The target is a Toprim domain-containing protein from Caldalkalibacillus.

Target sequence: MGDKIIIVEGKTDKERLLDIIDESIQVICTHGTLDKEWLEEWIDVLEGEEVYILVDADSAGIKLRQQLKRALPNARHLYTRKMYREVASTPLEYLVKILDDAHFTIHEKYHPLLRQI

Starting minibinder: SEEFRRRSLQNLLNFQGEVDAAYEAGLSGKARKALIDRHKANYLARKAPIEAVERTRKILTGEN

The predicted pose of the binder on its target:
Amino acid sequence: MGDKIIIVEGKTDKERLLDIIDESIQVICTHGTLDKEWLEEWIDVLEGEEVYILVDADSAGIKLRQQLKRALPNARHLYTRKMYREVASTPLEYLVKILDDAHFTIHEKYHPLLRQI
Amino acid sequence: SEEFRRRSLQNLLNFQGEVDAAYEAGLSGKARKALIDRHKANYLARKAPIEAVERTRKILTGEN
Repeated sequence: MGDKIIIVEGKTDKERLLDIIDESIQVICTHGTLDKEWLEEWIDVLEGEEVYILVDADSAGIKLRQQLKRALPNARHLYTRKMYREVASTPLEYLVKILDDAHFTIHEKYHPLLRQI
Repeated sequence: SEEFRRRSLQNLLNFQGEVDAAYEAGLSGKARKALIDRHKANYLARKAPIEAVERTRKILTGEN
């Protein structure tokens, strides 16, 4: 069974996820650009993998998510609240709950944020 | 082929680490693009023989 793969926009997002999640995962950063030829490689190599999309809720992130929905129709989508606009601005407790709801293993130091679940 | 896909996935993941490091080191956009272009060219070069074999197999198995 392969590792779960999470696609995010930037390194700050990647670092937050690696701190919260306590299982083997792979995080791929778009770095804000995704040209057509590179996306075609992603389609080829990510087929059949367990892929999650976690990108910003601003207009650029919405466009990127639409691209990824078309390219990776089986990917699972994680949504933050629009009021935060960027994943990096999402409060820790909300991000932890989003990841827990998606069945990621959460690091025990963050378990107190989940005691109501 | 599944073997080609899995090897290519590992290559992509390893390459993503190089891209992240390039951003951390402050490489120019031009230098980062050159790095990405080389990766894409290597991927296409490895993929081309696989696609040629698939085309031939489809012909021989009655795709026509």

All structures and binding effects here are computed, not measured.

## Step 1: L12Q and L13I

The L12Q/L13I variant is predicted to bind less tightly than the starting design, our initial reference. On the binder's first helix, L12 rests against target W42, and L13 against target Q26 and I28. The variant cannot be placed reliably. A polar glutamine may suit the tryptophan poorly, but the two replacements are not separated here.

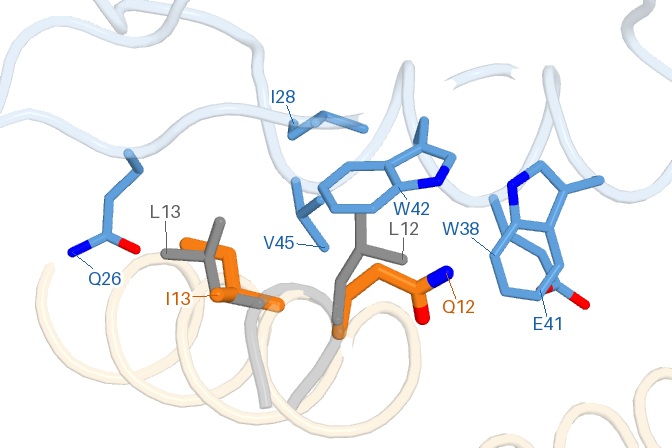
L12Q and L13I, with old side chains in gray, new ones in orange, and target Q26, I28, W38, E41, W42 and V45 in blue. Only one of the repeated predictions is pictured each time, with dashes for its possible hydrogen bonds; only those that persist from model to model count as bonds in the text.

## Step 2: L9K and Y43V

Compared with the reference, L9K with Y43V is predicted to reduce affinity sharply. Binder L9 lies against target I5, V45 and E49, while Y43, on the second helix, meets target E41 and hydrogen-bonds to D44. No dependable binding arrangement emerges. Putting a charge beside hydrophobic residues and removing an aromatic ring could each contribute.

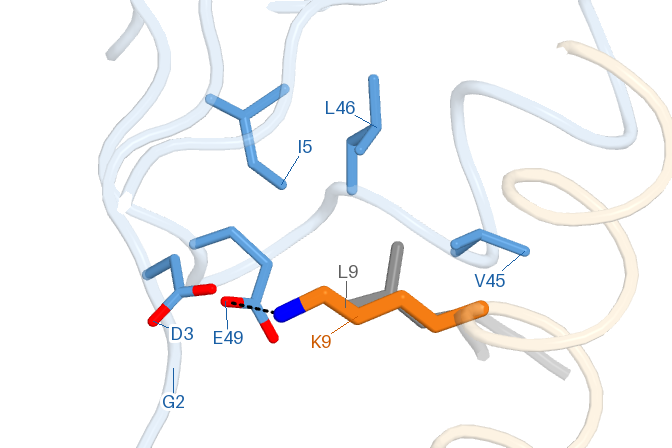
L9K beside target G2, D3, I5, V45, L46 and E49.

## Step 3: R5Q and Y23L

With R5Q and Y23L, both on the first helix, the complex is expected to form less readily. Binder Q5 keeps arginine's hydrogen bonds to the backbone of target V45 and E47 but, being neutral, loses the salt bridge to E49. Binder L23 only grazes target H31, where tyrosine made fuller contact. Either loss could matter, despite a new contact between binder D20 and target K11.

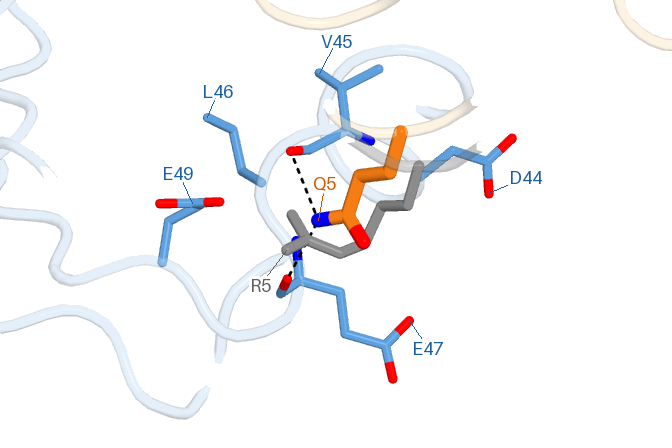
R5Q with target D44, V45, L46, E47 and E49.

## Step 4: L13A and K40F

L13A with K40F yields a binder predicted to grip more firmly, and it becomes the reference. On the second helix, F40 gives up lysine's salt bridges to target D35 and E37 but lies across E37, W38 and now E41. The small binder A13 loses target I28 and hardly reaches Q26.

Elsewhere, binder L12 gains target V45 and L46, binder V19 gains target W38, and binder R5 loses its hydrogen bonds to the target backbone. An aromatic ring beside target W38 plausibly helps, though this step cannot credit either replacement alone.

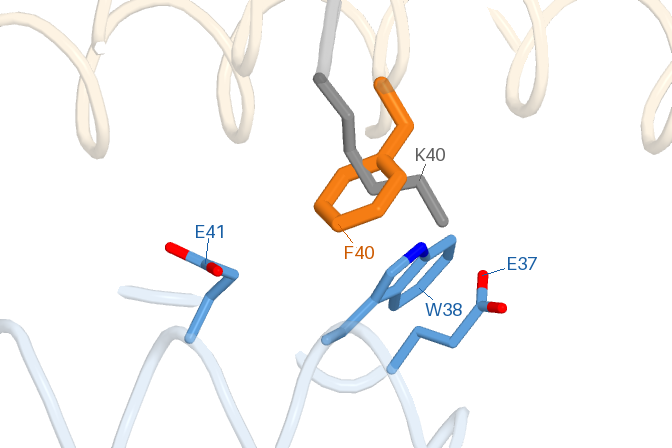
K40F near target E37, W38 and E41, with the old binder laid onto the new pose.

## Step 5: F15W

A quick look at F15W: it seems to help predicted binding, and it joins the reference. From the first helix, phenylalanine touched target W38, and tryptophan extends that contact to E41. The broader ring probably covers this stretch of target helix better, although binder L12 loses contact with target W42.

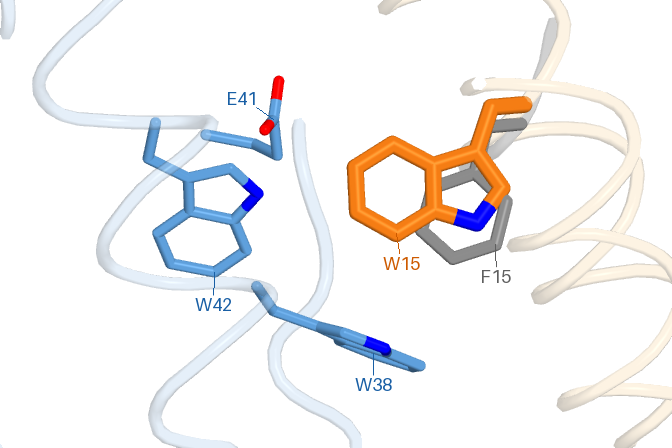
F15W with target W38, E41 and W42.

## Step 6: S8V and D20W

The S8V/D20W variant is expected to bind far less tightly than the reference. On the first helix, S8 only brushes target V45, whereas D20 forms a salt bridge with target K14, touches C29 and hydrogen-bonds to H31. The variant's placement is uncertain. Bulky tryptophan cannot reproduce that polar network, making it the likelier cause, but S8V may contribute.

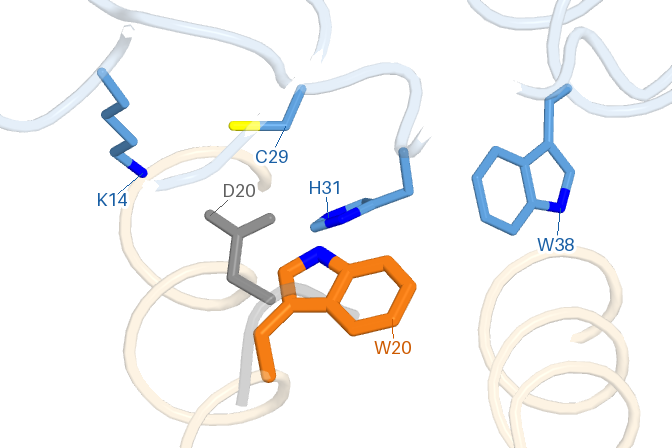
D20W laid onto the earlier pose, near target K14, C29, H31 and W38.

## Step 7: E51Q

Relative to the reference, E51Q is predicted to reduce affinity greatly. Binder E51, on the second helix, sits near target D44, so removing its charge might be expected to ease repulsion. The new glutamine makes no lasting target contact, and the contacts do not explain the drop.

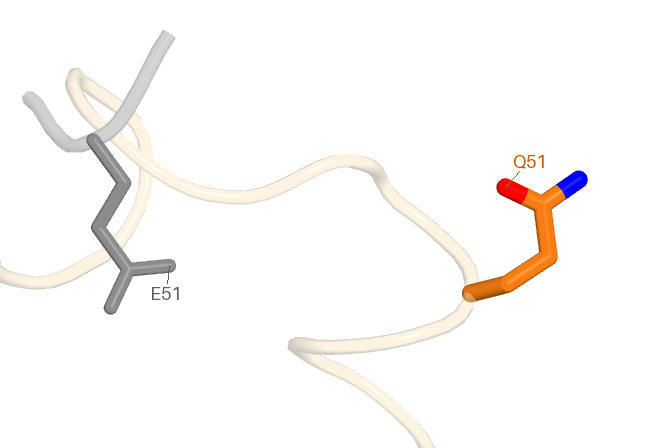
E51Q, with the old binder laid onto the new pose and no target residue close enough to draw.

## Step 8: W15Y

With W15Y, the modelled complex forms much less readily. Tyrosine still meets target W38 but loses E41. Binder R5, L12 and I36 also lose packing against target E49, L46 and W38, respectively, while binder Q16 gains a hydrogen bond to the backbone of target C29. Like phenylalanine, tyrosine appears too small to match tryptophan's reach.

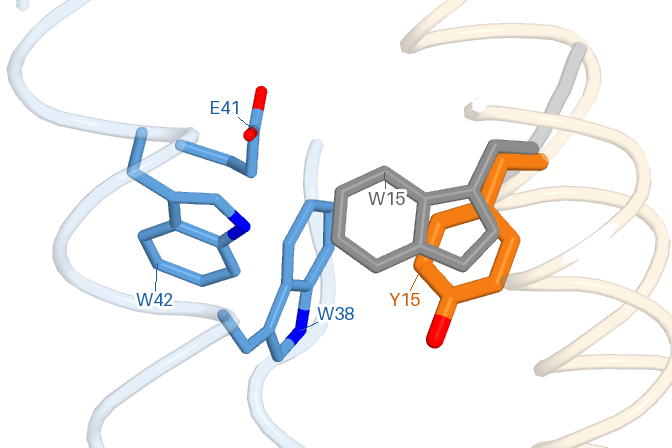
W15Y with target W38, E41 and W42.

## Step 9: Y43K

Y43K yields a binder with a far weaker predicted grip. In the reference, binder Y43 both lies against target E41 and hydrogen-bonds to it. Lysine might seem a natural partner for glutamate, yet the variant finds no convincing placement. Positive charge apparently cannot stand in for the ring and its hydroxyl.

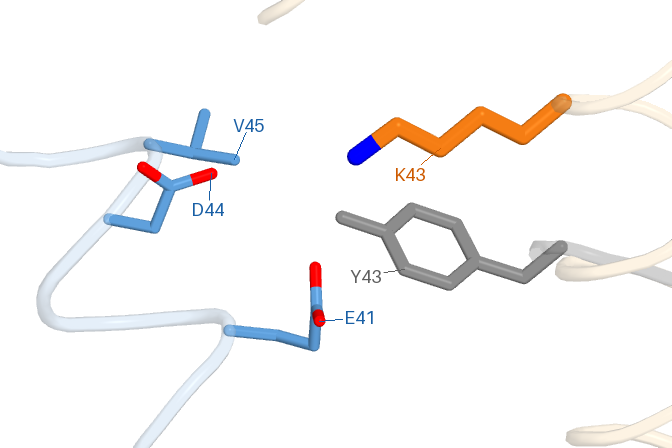
Y43K laid onto the earlier pose, near target E41, D44 and V45.

## Step 10: Y43V

The short version for Y43V: it seems to hurt predicted binding badly. Valine is probably too short to match tyrosine's contact with target E41, and its side chain cannot hydrogen-bond. The variant's own contacts are unresolved, but hydrophobicity alone looks insufficient here.

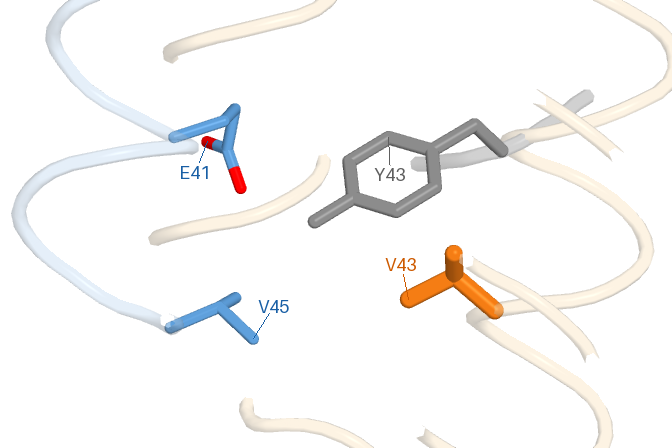
Y43V laid onto the earlier pose, near target E41 and V45.

## Step 11: Y43F

Taken alone, Y43F is predicted to make binding much less tight. The ring stays against target E41, but the hydrogen bond disappears. Binder V19 also loses target W38, while binder Q16 gains a hydrogen bond to the backbone of target C29. Since only the hydroxyl is removed, it seems central to tyrosine's advantage.

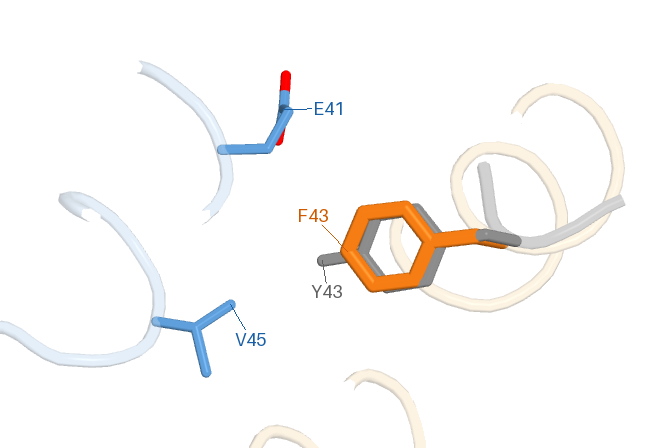
Y43F with target E41 and V45.

## Step 12: L9V and F40G

Compared with the reference, L9V with F40G is predicted to cut affinity steeply. Binder L9 contacts target V45 and E49, and binder F40 covers target E37, W38 and E41. No trustworthy arrangement emerges for the variant. Both replacements remove packing surface, and glycine can also destabilize a helix, so either could be responsible.

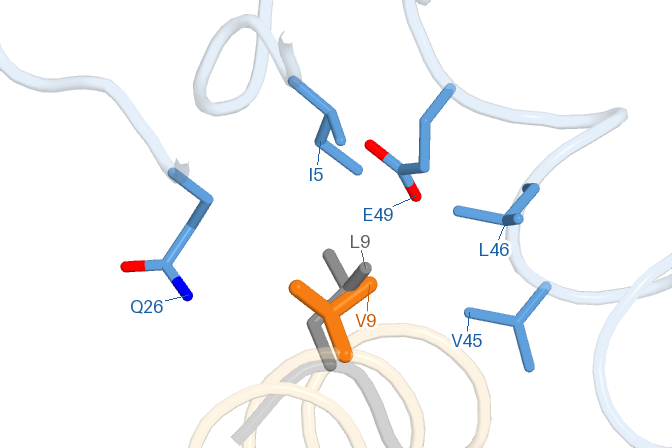
L9V with target I5, Q26, V45, L46 and E49.

## Step 13: I36M and F40Y

With I36M and F40Y, the complex is expected to form far less readily. The original residues sit a turn apart on the binder's second helix, both touching target W38. Where the variant sits is unclear. Flexible methionine or an added hydroxyl might disturb a close fit, but neither is tested separately.

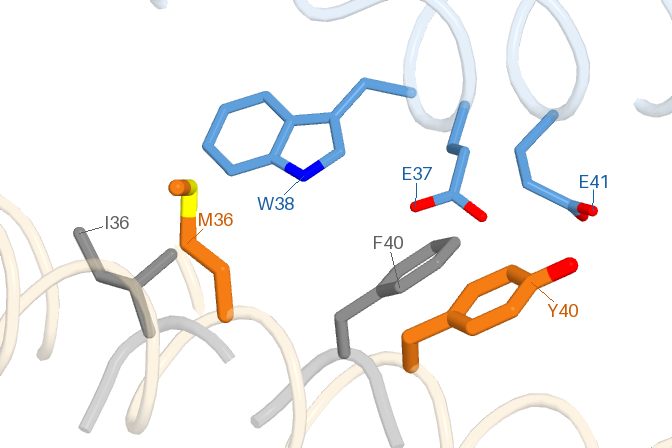
F40Y and I36M laid onto the earlier pose, near target E37, W38 and E41.

## Step 14: A13L

A13L yields a binder predicted to hold the target more firmly, and it becomes the reference. Alanine touched only target Q26, while the restored leucine also reaches I28. Binder L9 regains target I5 and binder L12 regains target W42, although packing against target E49 and L46 is lost.

The longer side chain probably fills this hydrophobic patch better. That suggests K40F drove the gain in step 4, though the binder then lacked W15.

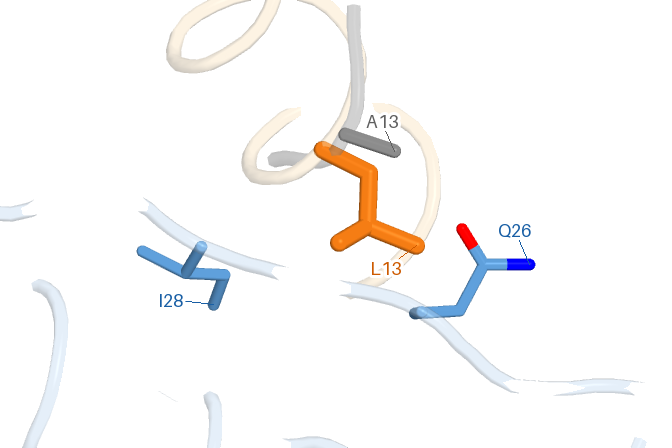
A13L with target Q26 and I28.

## Step 15: E24D

A quick look at E24D: it seems about neutral for predicted binding, so the reference stands. On the first helix, aspartate keeps both the packing and the salt bridge with target K11. Lysine's flexibility probably accommodates the shorter acid.

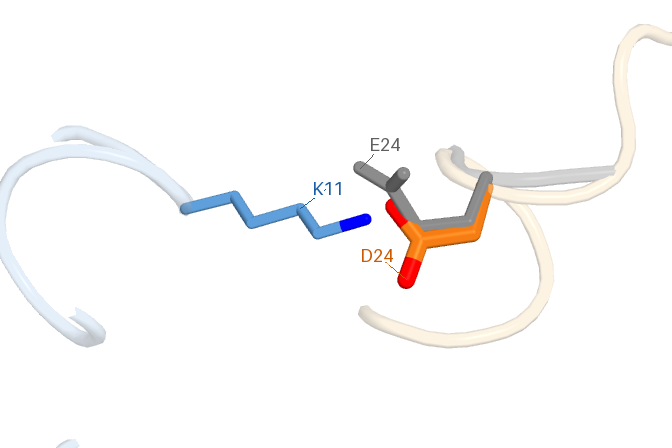
E24D with target K11.

## Step 16: R38E

Taken alone, the R38E variant is expected to bind about as tightly as the reference, and is not carried forward. Neither side chain at this position on the binder's second helix makes sustained target contact, which probably explains why reversing the charge matters little.

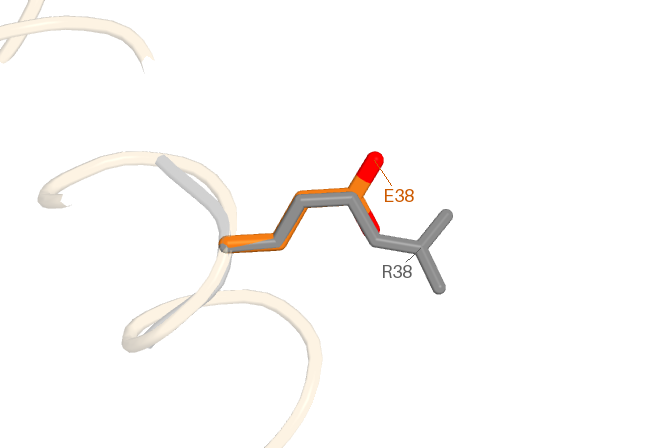
R38E, with no target residue close enough to draw.

## What this target wants

The best design is the one from step 14. It differs from the start only by F15W and K40F, and is predicted to bind far better, with a confidently modelled interface.

Final minibinder: SEEFRRRSLQNLLNWQGEVDAAYEAGLSGKARKALIDRHFANYLARKAPIEAVERTRKILTGEN

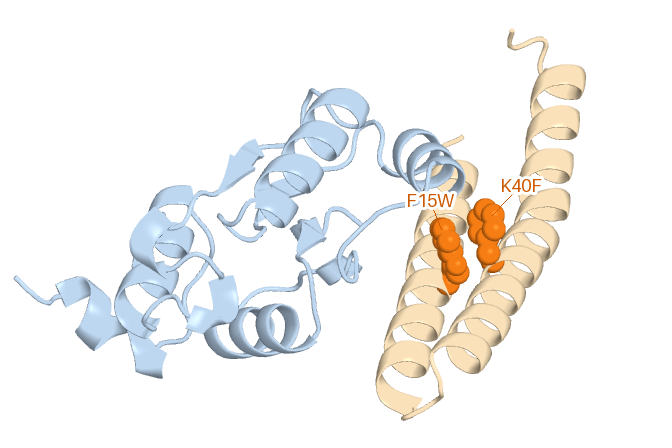
The final complex, with the target in pale blue, the binder in pale orange, and the F15W and K40F side chains as orange spheres.

The predictions favor aromatic side chains around target W38 and E41: tryptophan at binder position 15, phenylalanine at 40 and a hydrogen-bonding tyrosine at 43, supported by binder V19 and I36. They also favor leucine at binder position 13, against target Q26 and I28. Binder L9 and L12 cover target I5, W42 and V45, though the evidence for keeping them comes from paired replacements.

The favored design also matches charges. Binder D20 and E24 pair with target K14 and K11, and binder R5 and K47 with target E49 and E41. Either acid serves at binder position 24.

The predictions argue against smaller rings at binder position 15, losing the tyrosine at 43 and, for unclear reasons, E51Q. More tentatively, they discourage polar residues at binder positions 9 and 12, bulk at 20, and glycine or tyrosine at 40.